A nanobody against a DUF190 domain protein from Sciscionella

The surface covered by this nanobody was a patch of the Sciscionella DUF190 domain-containing protein where a helix lies beside strands and their adjoining loops, mixing acidic side chains with small nonpolar ones. The structures were computed, and every effect on binding comes from calculation rather than experiment.

Target sequence: MDTGEPGTRASIHLHDDDRCHGKPLFSEIVHRAAGEGLTGATVLHGCEGYGTSGALHTERLVSSWERMPVEVVLIDRPDRIAAFLDRIGPLITGCPVVLSEVRILRGARPAE

Starting nanobody: QVQLQESGGGLVQAGGSLRLSCAASGNILSDMYMGWYRQAPGKEREFVAGIYNNKQSYADSVKGRFTISRDNAKNTVYLQMNSLKPEDTAVYYCAAVDLTRLKLYWGQGTQVTVSS

Predicted starting complex, target first:
């Protein structure tokens, strides 16, 4: 039974209106990840409770022009993550990046 | 600062075996992912095997023939290569990943040549 391979999860925290050469920054990160053959990238758009009152929460999500949080999640071998983050370092200079040690399971998933 | 030194390469006949060694700085092996890569003439450098803690991963082309291992007491990572084929001919590189500094450290490489 395969107990998994060593991997790194990278979480890049940015906002939906961050730009790279006029394009959304999160899209550019995904494009570059795909171009370098990373296993995959997932973009999560934040839908969170925050420090404002509960009454403003719904209005802020619907009518707010405030920057929405975005997380780009990358999972791959540690060497691929390190090389990719180094290469895109200039694009994410101001973005918090969180790294987690994970195990990547291959034989536990359904074929579909 | 990480320094890596490969050894153990050479010329071997098909079906033979070699064991590569990668000696690393003392603080590196216990805290870092280590791996072996290879580059054949005219081709891109490709992943061969990696190890972190007690878990290993291998490229499909070497599974069942190559084994990566680590000796923390000697600060050394090994690649045991069995059932060698001419297509395994390449310069083999050791690498260490420092995720804290986002750095990938490389050794100078050791030549492995497998003759028919």
């Amino acid at each position: 039974m395969d107990t998994g391979e060593p991997g790194t999860r990278a979480s890049i925290h940015l906002h939906d209106d961050d730009r790279c050469h006029g394009k959304p920054l999160f899209s550019e990160i995904v494009h570059r990840a795909a171009g370098e053959g990373l296993t995959g990238a997932t973009v999560l758009h934040g839908c969170e409770g925050y420090g404002t009152s509960g009454a403003l929460h719904t209005e802020r999500l619907v009518s707010s022009w405030e920057r929405m949080p975005v997380e780009v999640v990358l999972i791959d071998r540690p060497d691929r993550i390190a090389a990719f983050l180094d290469r895109i370092g200039p694009l994410i200079t101001g973005c918090p990046v969180v790294l987690s040690e994970v195990r990547i399971l291959r034989g536990a998933r359904p074929a579909e | 600062q990480v320094q890596l030194q490969e050894s153990g390469g050479g010329l071997v006949q098909a079906g033979g075996s070699l064991r590569l060694s990668c000696a690393a700085s003392g603080n590196i092996l216990s805290d870092m992912y280590m791996g072996w890569y290879r580059q054949a003439p005219g081709k891109e450098r490709e992943f061969v095997a990696g190890i972190y803690n007690n878990k290993q991963s291998y490229a499909d082309s070497v599974k069942g023939r190559f084994t990566i291992s680590r000796d923390n007491a000697k600060n050394t990572v090994y690649l045991q290569m069995n059932s060698l084929k001419p297509e395994d001919t390449a310069v083999y590189y050791c690498a260490a990943v420092d995720l804290t500094r986002l750095k990938l450290y490389w050794g100078q490489g050791t030549q492995v040549t497998v003759s028919s």

Numbering runs sequentially along each chain, without antibody conventions. Initially, the binder's CDR1 residue Tyr33 lay against target Pro6, Pro78 and Asp79, while framework residues Tyr37 and Phe47 met Asp79 and Arg77. CDR2 faced the strands at Glu5, Pro6 and Glu101, and CDR3 faced the helix. Every swap below was in the binder. Each variant was compared with the parent sequence, the best so far, and its swaps were kept only if it did better.

The run began with Gln56Arg/Leu102Tyr. Gln56 in CDR2 grazed target Glu5 and Pro6, and Leu102 in CDR3 rested on target Leu85. Grafting the pair onto the parent sequence loosened its predicted grip. No reliable pose emerged, leaving the cause unclear.

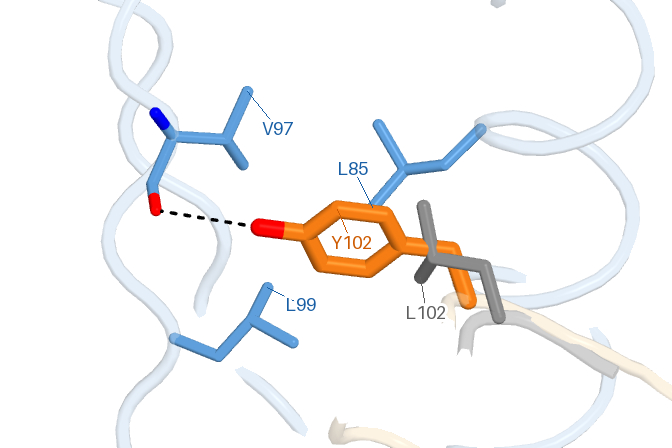
Leu102Tyr near target Leu85, Val97 and Leu99, with the old side chain gray, the new one orange and target residues blue. Dashes in these pictures mark polar contacts in a single prediction; some don't hold up in repeat predictions, and the text doesn't count them.

Tyr52Gln replaced a CDR2 ring that lay against target Pro6 and Glu101 and hydrogen-bonded to the latter. The prediction was enhanced binding, and this became the parent sequence. Glutamine kept only Pro6, while binder Leu102 gained target Asp86. A slimmer side chain may have let the nanobody settle differently, though the contacts hardly explain the gain.

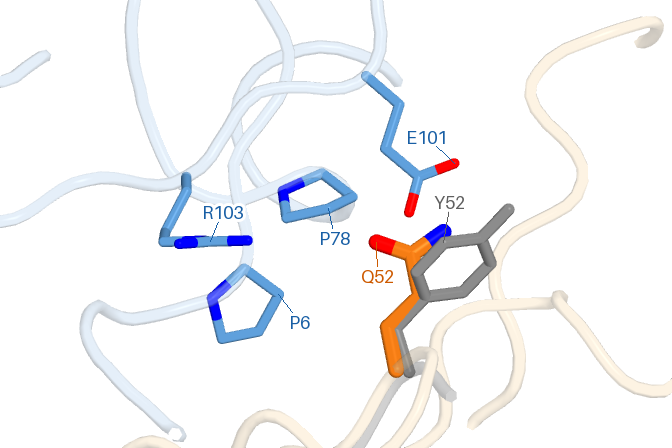
Tyr52Gln with target Pro6, Pro78, Glu101 and Arg103.

In Ser57Thr/Leu99His, the CDR2 serine had touched target Glu5, and the CDR3 leucine target Thr8 and Ala82. The pair greatly hindered modelled binding. Threonine added a hydrogen bond to Glu5 and contact with Pro6, but histidine merely brushed the target's own Leu99, and binder Leu102 lost Asp86. Lost nonpolar packing plausibly outweighed the new bond.

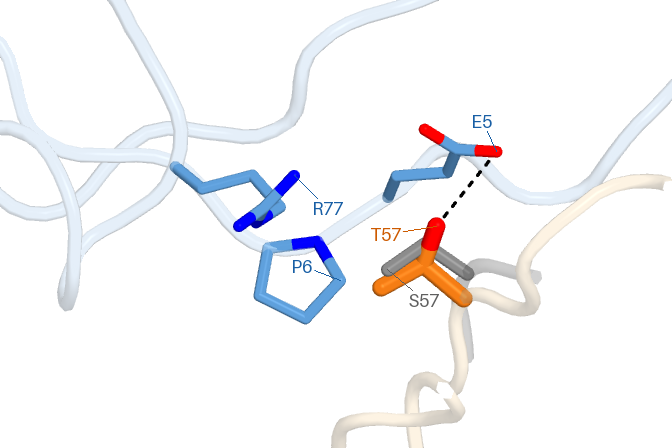
Ser57Thr with target Glu5, Pro6 and Arg77.

Leu99Arg changed only that leucine against target Thr8 and Ala82. Its computed affinity trailed the parent's by a wide margin. There was no dependable pose; a long, charged side chain probably suited this small, largely nonpolar site poorly.

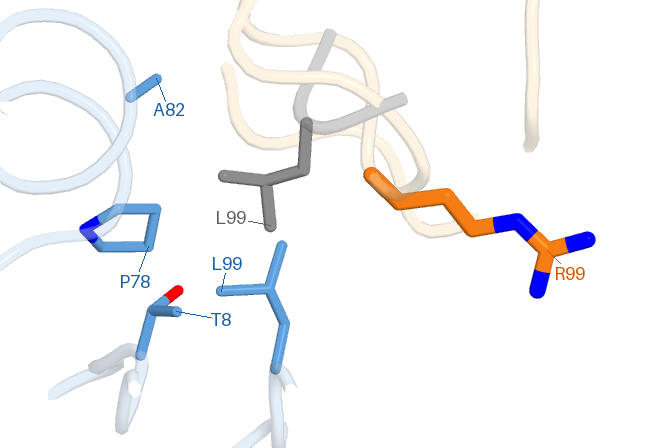
Leu99Arg laid onto the earlier design's pose, with target Thr8, Pro78, Ala82 and Leu99.

Gln52Tyr/Leu104Lys restored the tyrosine where glutamine touched target Pro6, and changed a CDR3 leucine skimming target Asp79, Ala82 and Ala83. The variant was predicted to be far inferior and had no settled pose. Since it differed from the starting nanobody, which did have one, only by Lys104, the lysine looked unwelcome beside the helix.

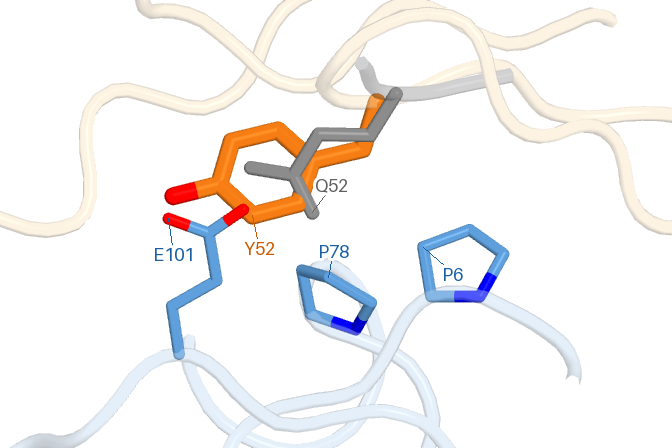
Gln52Tyr with target Pro6, Pro78 and Glu101.

Asn53Arg/Gln56Lys altered two CDR2 residues, the asparagine hydrogen-bonded to target Glu101 and the glutamine grazing Gly4, Glu5 and Pro6. The model suggested higher affinity, and both swaps were carried forward. Arg53 packed against Glu101 and formed a salt bridge, binder Lys55 also paired with that glutamate, and Lys56 remained peripheral. Charge complementarity was the likely benefit, although neither swap was tested alone.

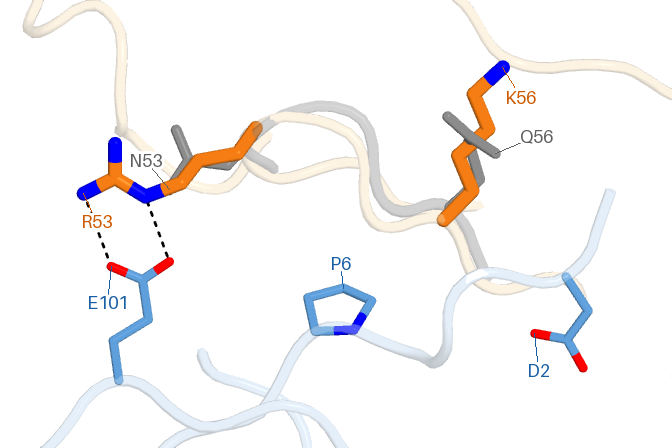
Asn53Arg/Gln56Lys with target Asp2, Pro6 and Glu101.

Leu99Ile/Leu102Ile came next, with the first leucine now on target Thr8, Ala82 and Leu99 and the second on Ala82, Leu85 and Asp86. Introducing these isomers weakened the predicted hold. Both kept the same partners, so the contacts gave no explanation; branching nearer the backbone may have fitted less snugly.

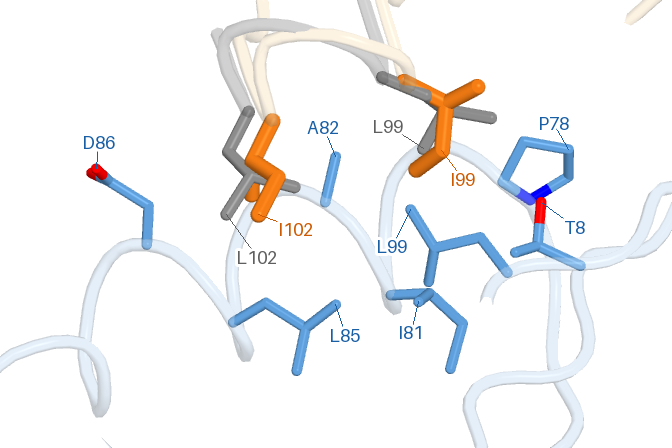
Leu99Ile/Leu102Ile with target Thr8, Ala82, Leu85, Asp86 and Leu99.

Val97Phe/Leu102Met changed the CDR3 valine against target Asp79 and the leucine lying along the helix. The calculation called for sharply reduced binding. Without a trustworthy pose, crowding by the phenyl ring was only a guess.

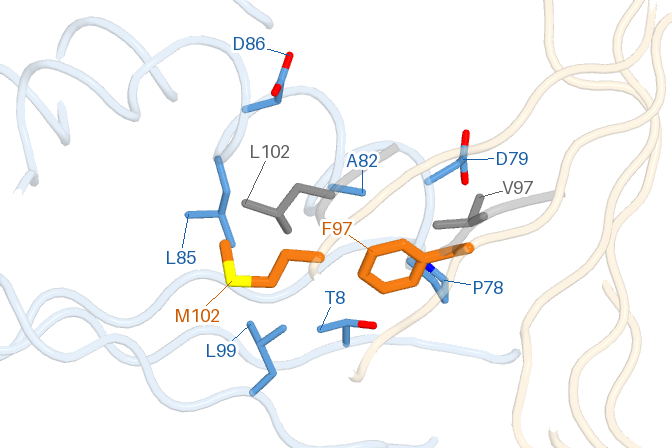
Val97Phe/Leu102Met with target Pro78, Asp79, Ala82, Leu85 and Asp86.

Gln52Val shortened a side chain that by then reached both target Pro6 and Glu101. It severely hindered predicted binding. Valine kept only Pro6, binder Arg53 lost its packing on Glu101, Tyr33 lost Asp79, and Lys55 came near the like-charged target Arg103. Position 52 seemed to need length and a polar tip, which glutamine supplied without tyrosine's bulk.

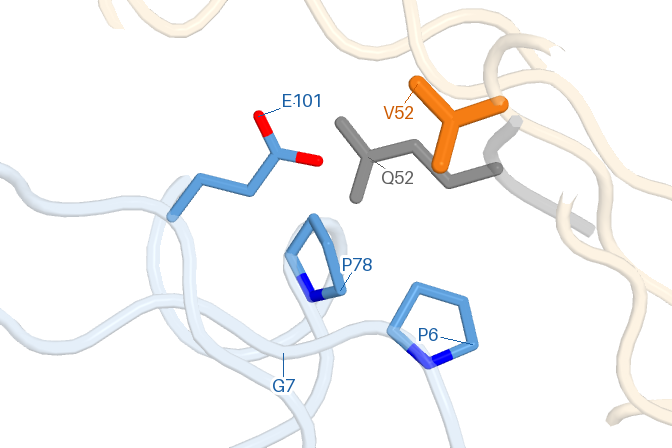
Gln52Val with target Pro6, Gly7, Pro78 and Glu101.

Leu99Tyr/Leu102Ser enlarged the leucine on target Thr8, Ala82 and Leu99 and shrank the one on Ala82, Leu85 and Asp86. Expected affinity fell below the parent's. Both new residues made only glancing contacts, suggesting that neither the polar ring nor the small hydroxyl replaced leucine's packing.

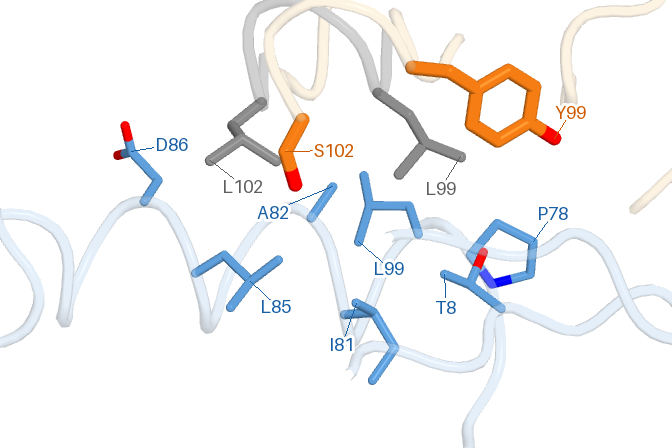
Leu99Tyr/Leu102Ser with target Thr8, Pro78, Ala82, Leu85 and Leu99.

Met34Val/Lys55Ala paired a CDR1 residue lacking steady target contact with a CDR2 lysine that touched target Glu5, Pro6 and Arg103 and bridged to Glu101. In predicted binding the variant was superior, and it became the parent sequence. Alanine retained the three packing partners without the salt bridge, binder Val97 gained Pro78, and Asp31 no longer sat near the like-charged Glu101. Removing a positive charge beside Arg103 may have helped, but Val34 could equally have acted through the loop's shape.

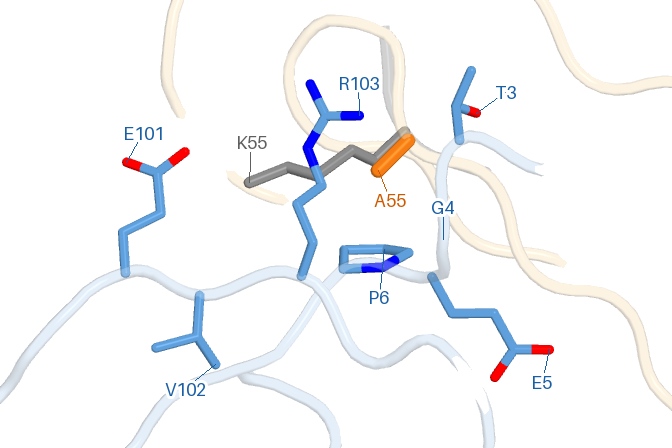
Lys55Ala with target Glu5, Pro6, Glu101 and Arg103.

Ile51Thr changed a CDR2 residue that only brushed target Pro6. The model left affinity about where it was, so the swap was not kept. Threonine was just as marginal, consistent with a position contributing little directly.

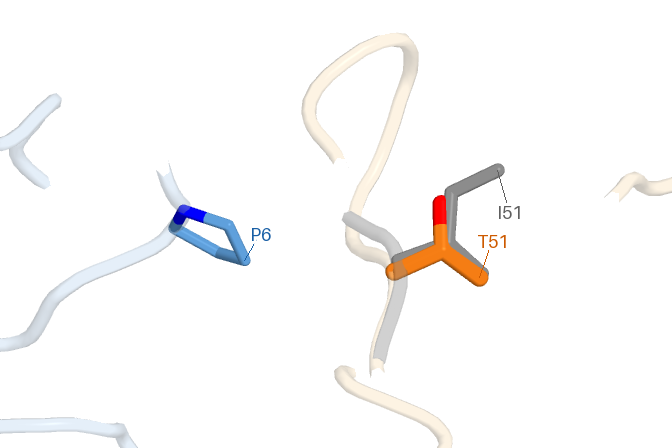
Ile51Thr with target Pro6.

Leu99Phe/Leu102Lys returned to the leucines on target Thr8 and Ala82 and on Ala82, Leu85 and Asp86. Together the swaps greatly loosened the computed grip. Phenylalanine touched target Thr8, Pro78 and Leu99 but not Ala82, and lysine found no steady partner despite the nearby aspartate. Losing hold of the helix was the probable cost.

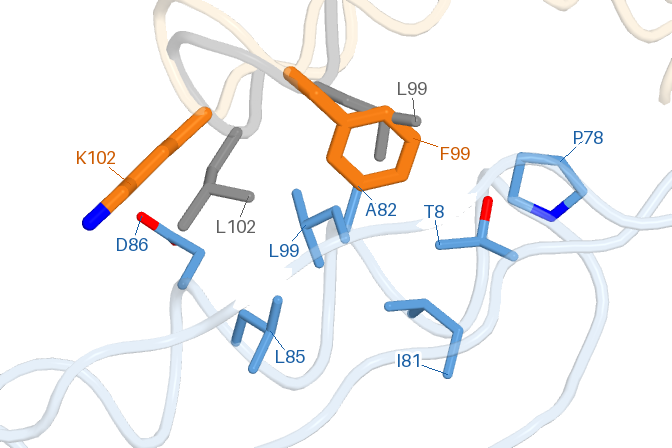
Leu99Phe/Leu102Lys with target Thr8, Pro78, Ala82, Leu85, Asp86 and Leu99.

Ser57Tyr/Leu102Tyr put rings in place of the serine on target Glu5 and the leucine on the helix. The forecast was much poorer binding. As with the earlier Tyr102 variant, no convincing pose appeared, hinting at too much bulk there, although both variants carried a second swap.

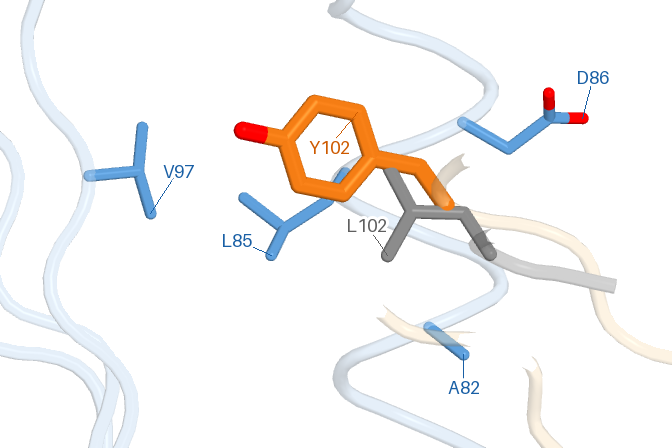
Leu102Tyr with target Ala82, Leu85, Asp86 and Val97.

Tyr33Arg/Leu104Met replaced the ring spanning target Pro6, Pro78 and Asp79 and the leucine skimming Asp79 and Ala82. The pair badly hindered modelled binding, and its placement was uncertain. Aromatic rings pack well against prolines, which arginine may have been unable to match.

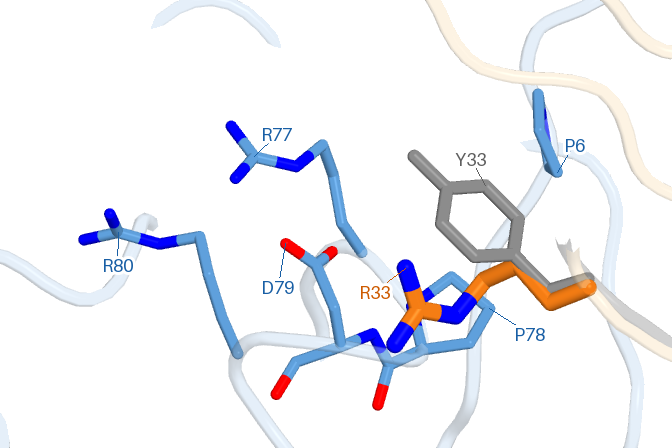
Tyr33Arg laid onto the earlier design's pose, with target Pro6, Arg77, Pro78 and Asp79.

Arg53Leu/Ser57Arg exchanged the arginine bridging to target Glu101 and the serine on Glu5. Predicted affinity fell far short of the parent's. Leu53 made no stable contact, and binder Gln52 lost Pro6 and Glu101. Arg57 formed a salt bridge with Glu5 but pressed against the positive target Arg77, so it apparently offered little compensation.

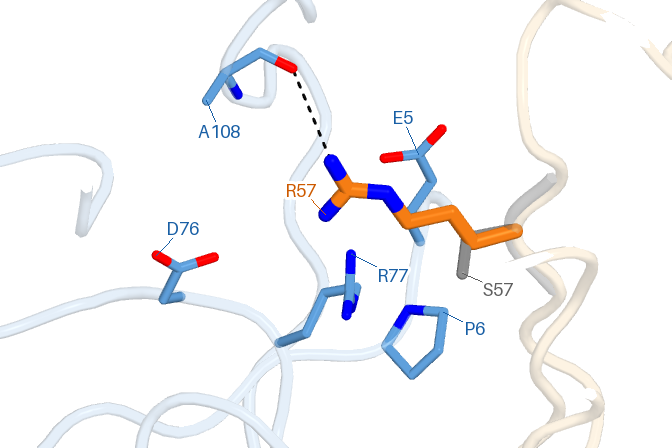
Ser57Arg with target Glu5, Pro6, Asp76 and Arg77.

Tyr33Ile/Gly50Asn altered the tyrosine across the two target prolines and a CDR2 glycine just touching Pro6. The result was expected to be a far inferior binder, and no pose was credible. Either losing the ring or adding a side chain beside Pro6 could have been responsible.

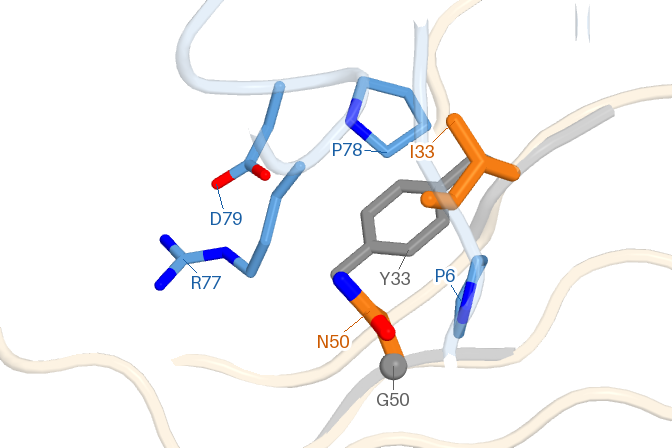
Tyr33Ile/Gly50Asn laid onto the earlier design's pose, with target Pro6, Arg77, Pro78 and Asp79.

Tyr33His/Val97Leu changed two residues that shared target Pro78 and Asp79. The model suggested much lower affinity and could not place the nanobody with confidence. A smaller, more polar ring and a longer neighbor may have spoiled their joint fit.

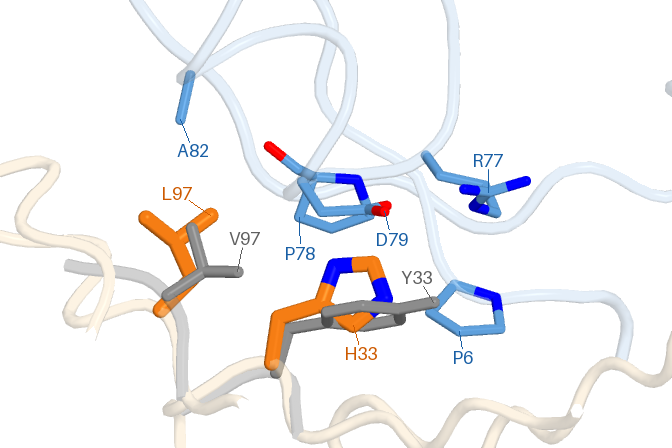
Tyr33His/Val97Leu laid onto the earlier design's pose, with target Pro6, Pro78, Asp79 and Ala82.

Asn54Thr changed a CDR2 residue grazing target Thr3 and Arg103. It left the predicted grip essentially unchanged and was not retained. Threonine hydrogen-bonded to target Asp2 and Arg103, but binder Lys63 came near the like-charged target Arg106. Such peripheral bonds may gain little over bonds to water.

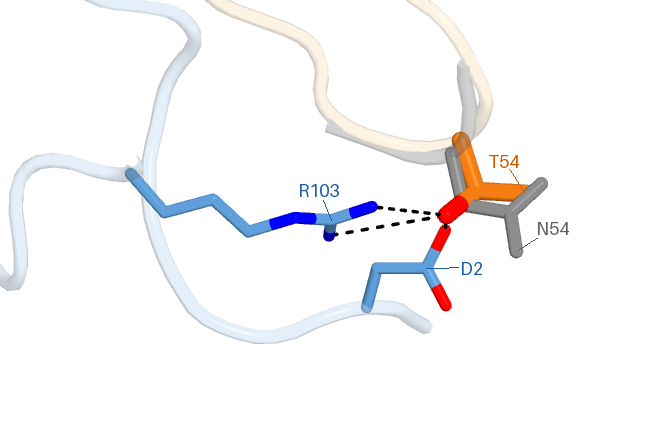
Asn54Thr with target Asp2 and Arg103.

The best design overall carried Met34Val/Tyr52Gln/Asn53Arg/Lys55Ala/Gln56Lys. It was predicted to bind far better than the starting nanobody, with moderate confidence in its interface.

Final nanobody: QVQLQESGGGLVQAGGSLRLSCAASGNILSDMYVGWYRQAPGKEREFVAGIQRNAKSYADSVKGRFTISRDNAKNTVYLQMNSLKPEDTAVYYCAAVDLTRLKLYWGQGTQVTVSS

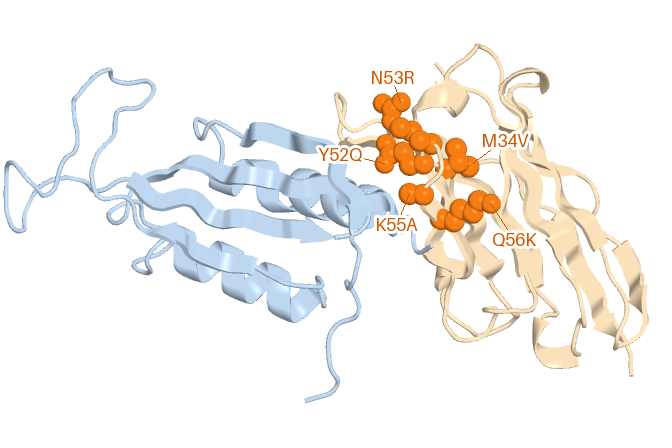
The whole final complex, with the target pale blue, the binder pale orange and side chains differing from the start as orange spheres.

Against this target, the predictions favored keeping the binder's Tyr33 across target Pro6, Pro78 and Asp79, a compact Val97 beside it, and leucines at 99 and 102 against Thr8 and the helix. Framework Tyr37 and Phe47 kept their hold on Asp79 and Arg77. On the strand side, they favored a slender, polar Gln52, a positive Arg53 facing target Glu101, and small residues at 55 and 57. They argued against charge at binder 99, a short, branched residue at 52 and lysine at 104. Variants with rings at 97, 99 or 102, or without Tyr33, also fared poorly, though always with a second swap. Extra polar bonds at the rim brought no predicted gain, and did not rescue variants that gave up the leucine packing or the salt bridge from Arg53.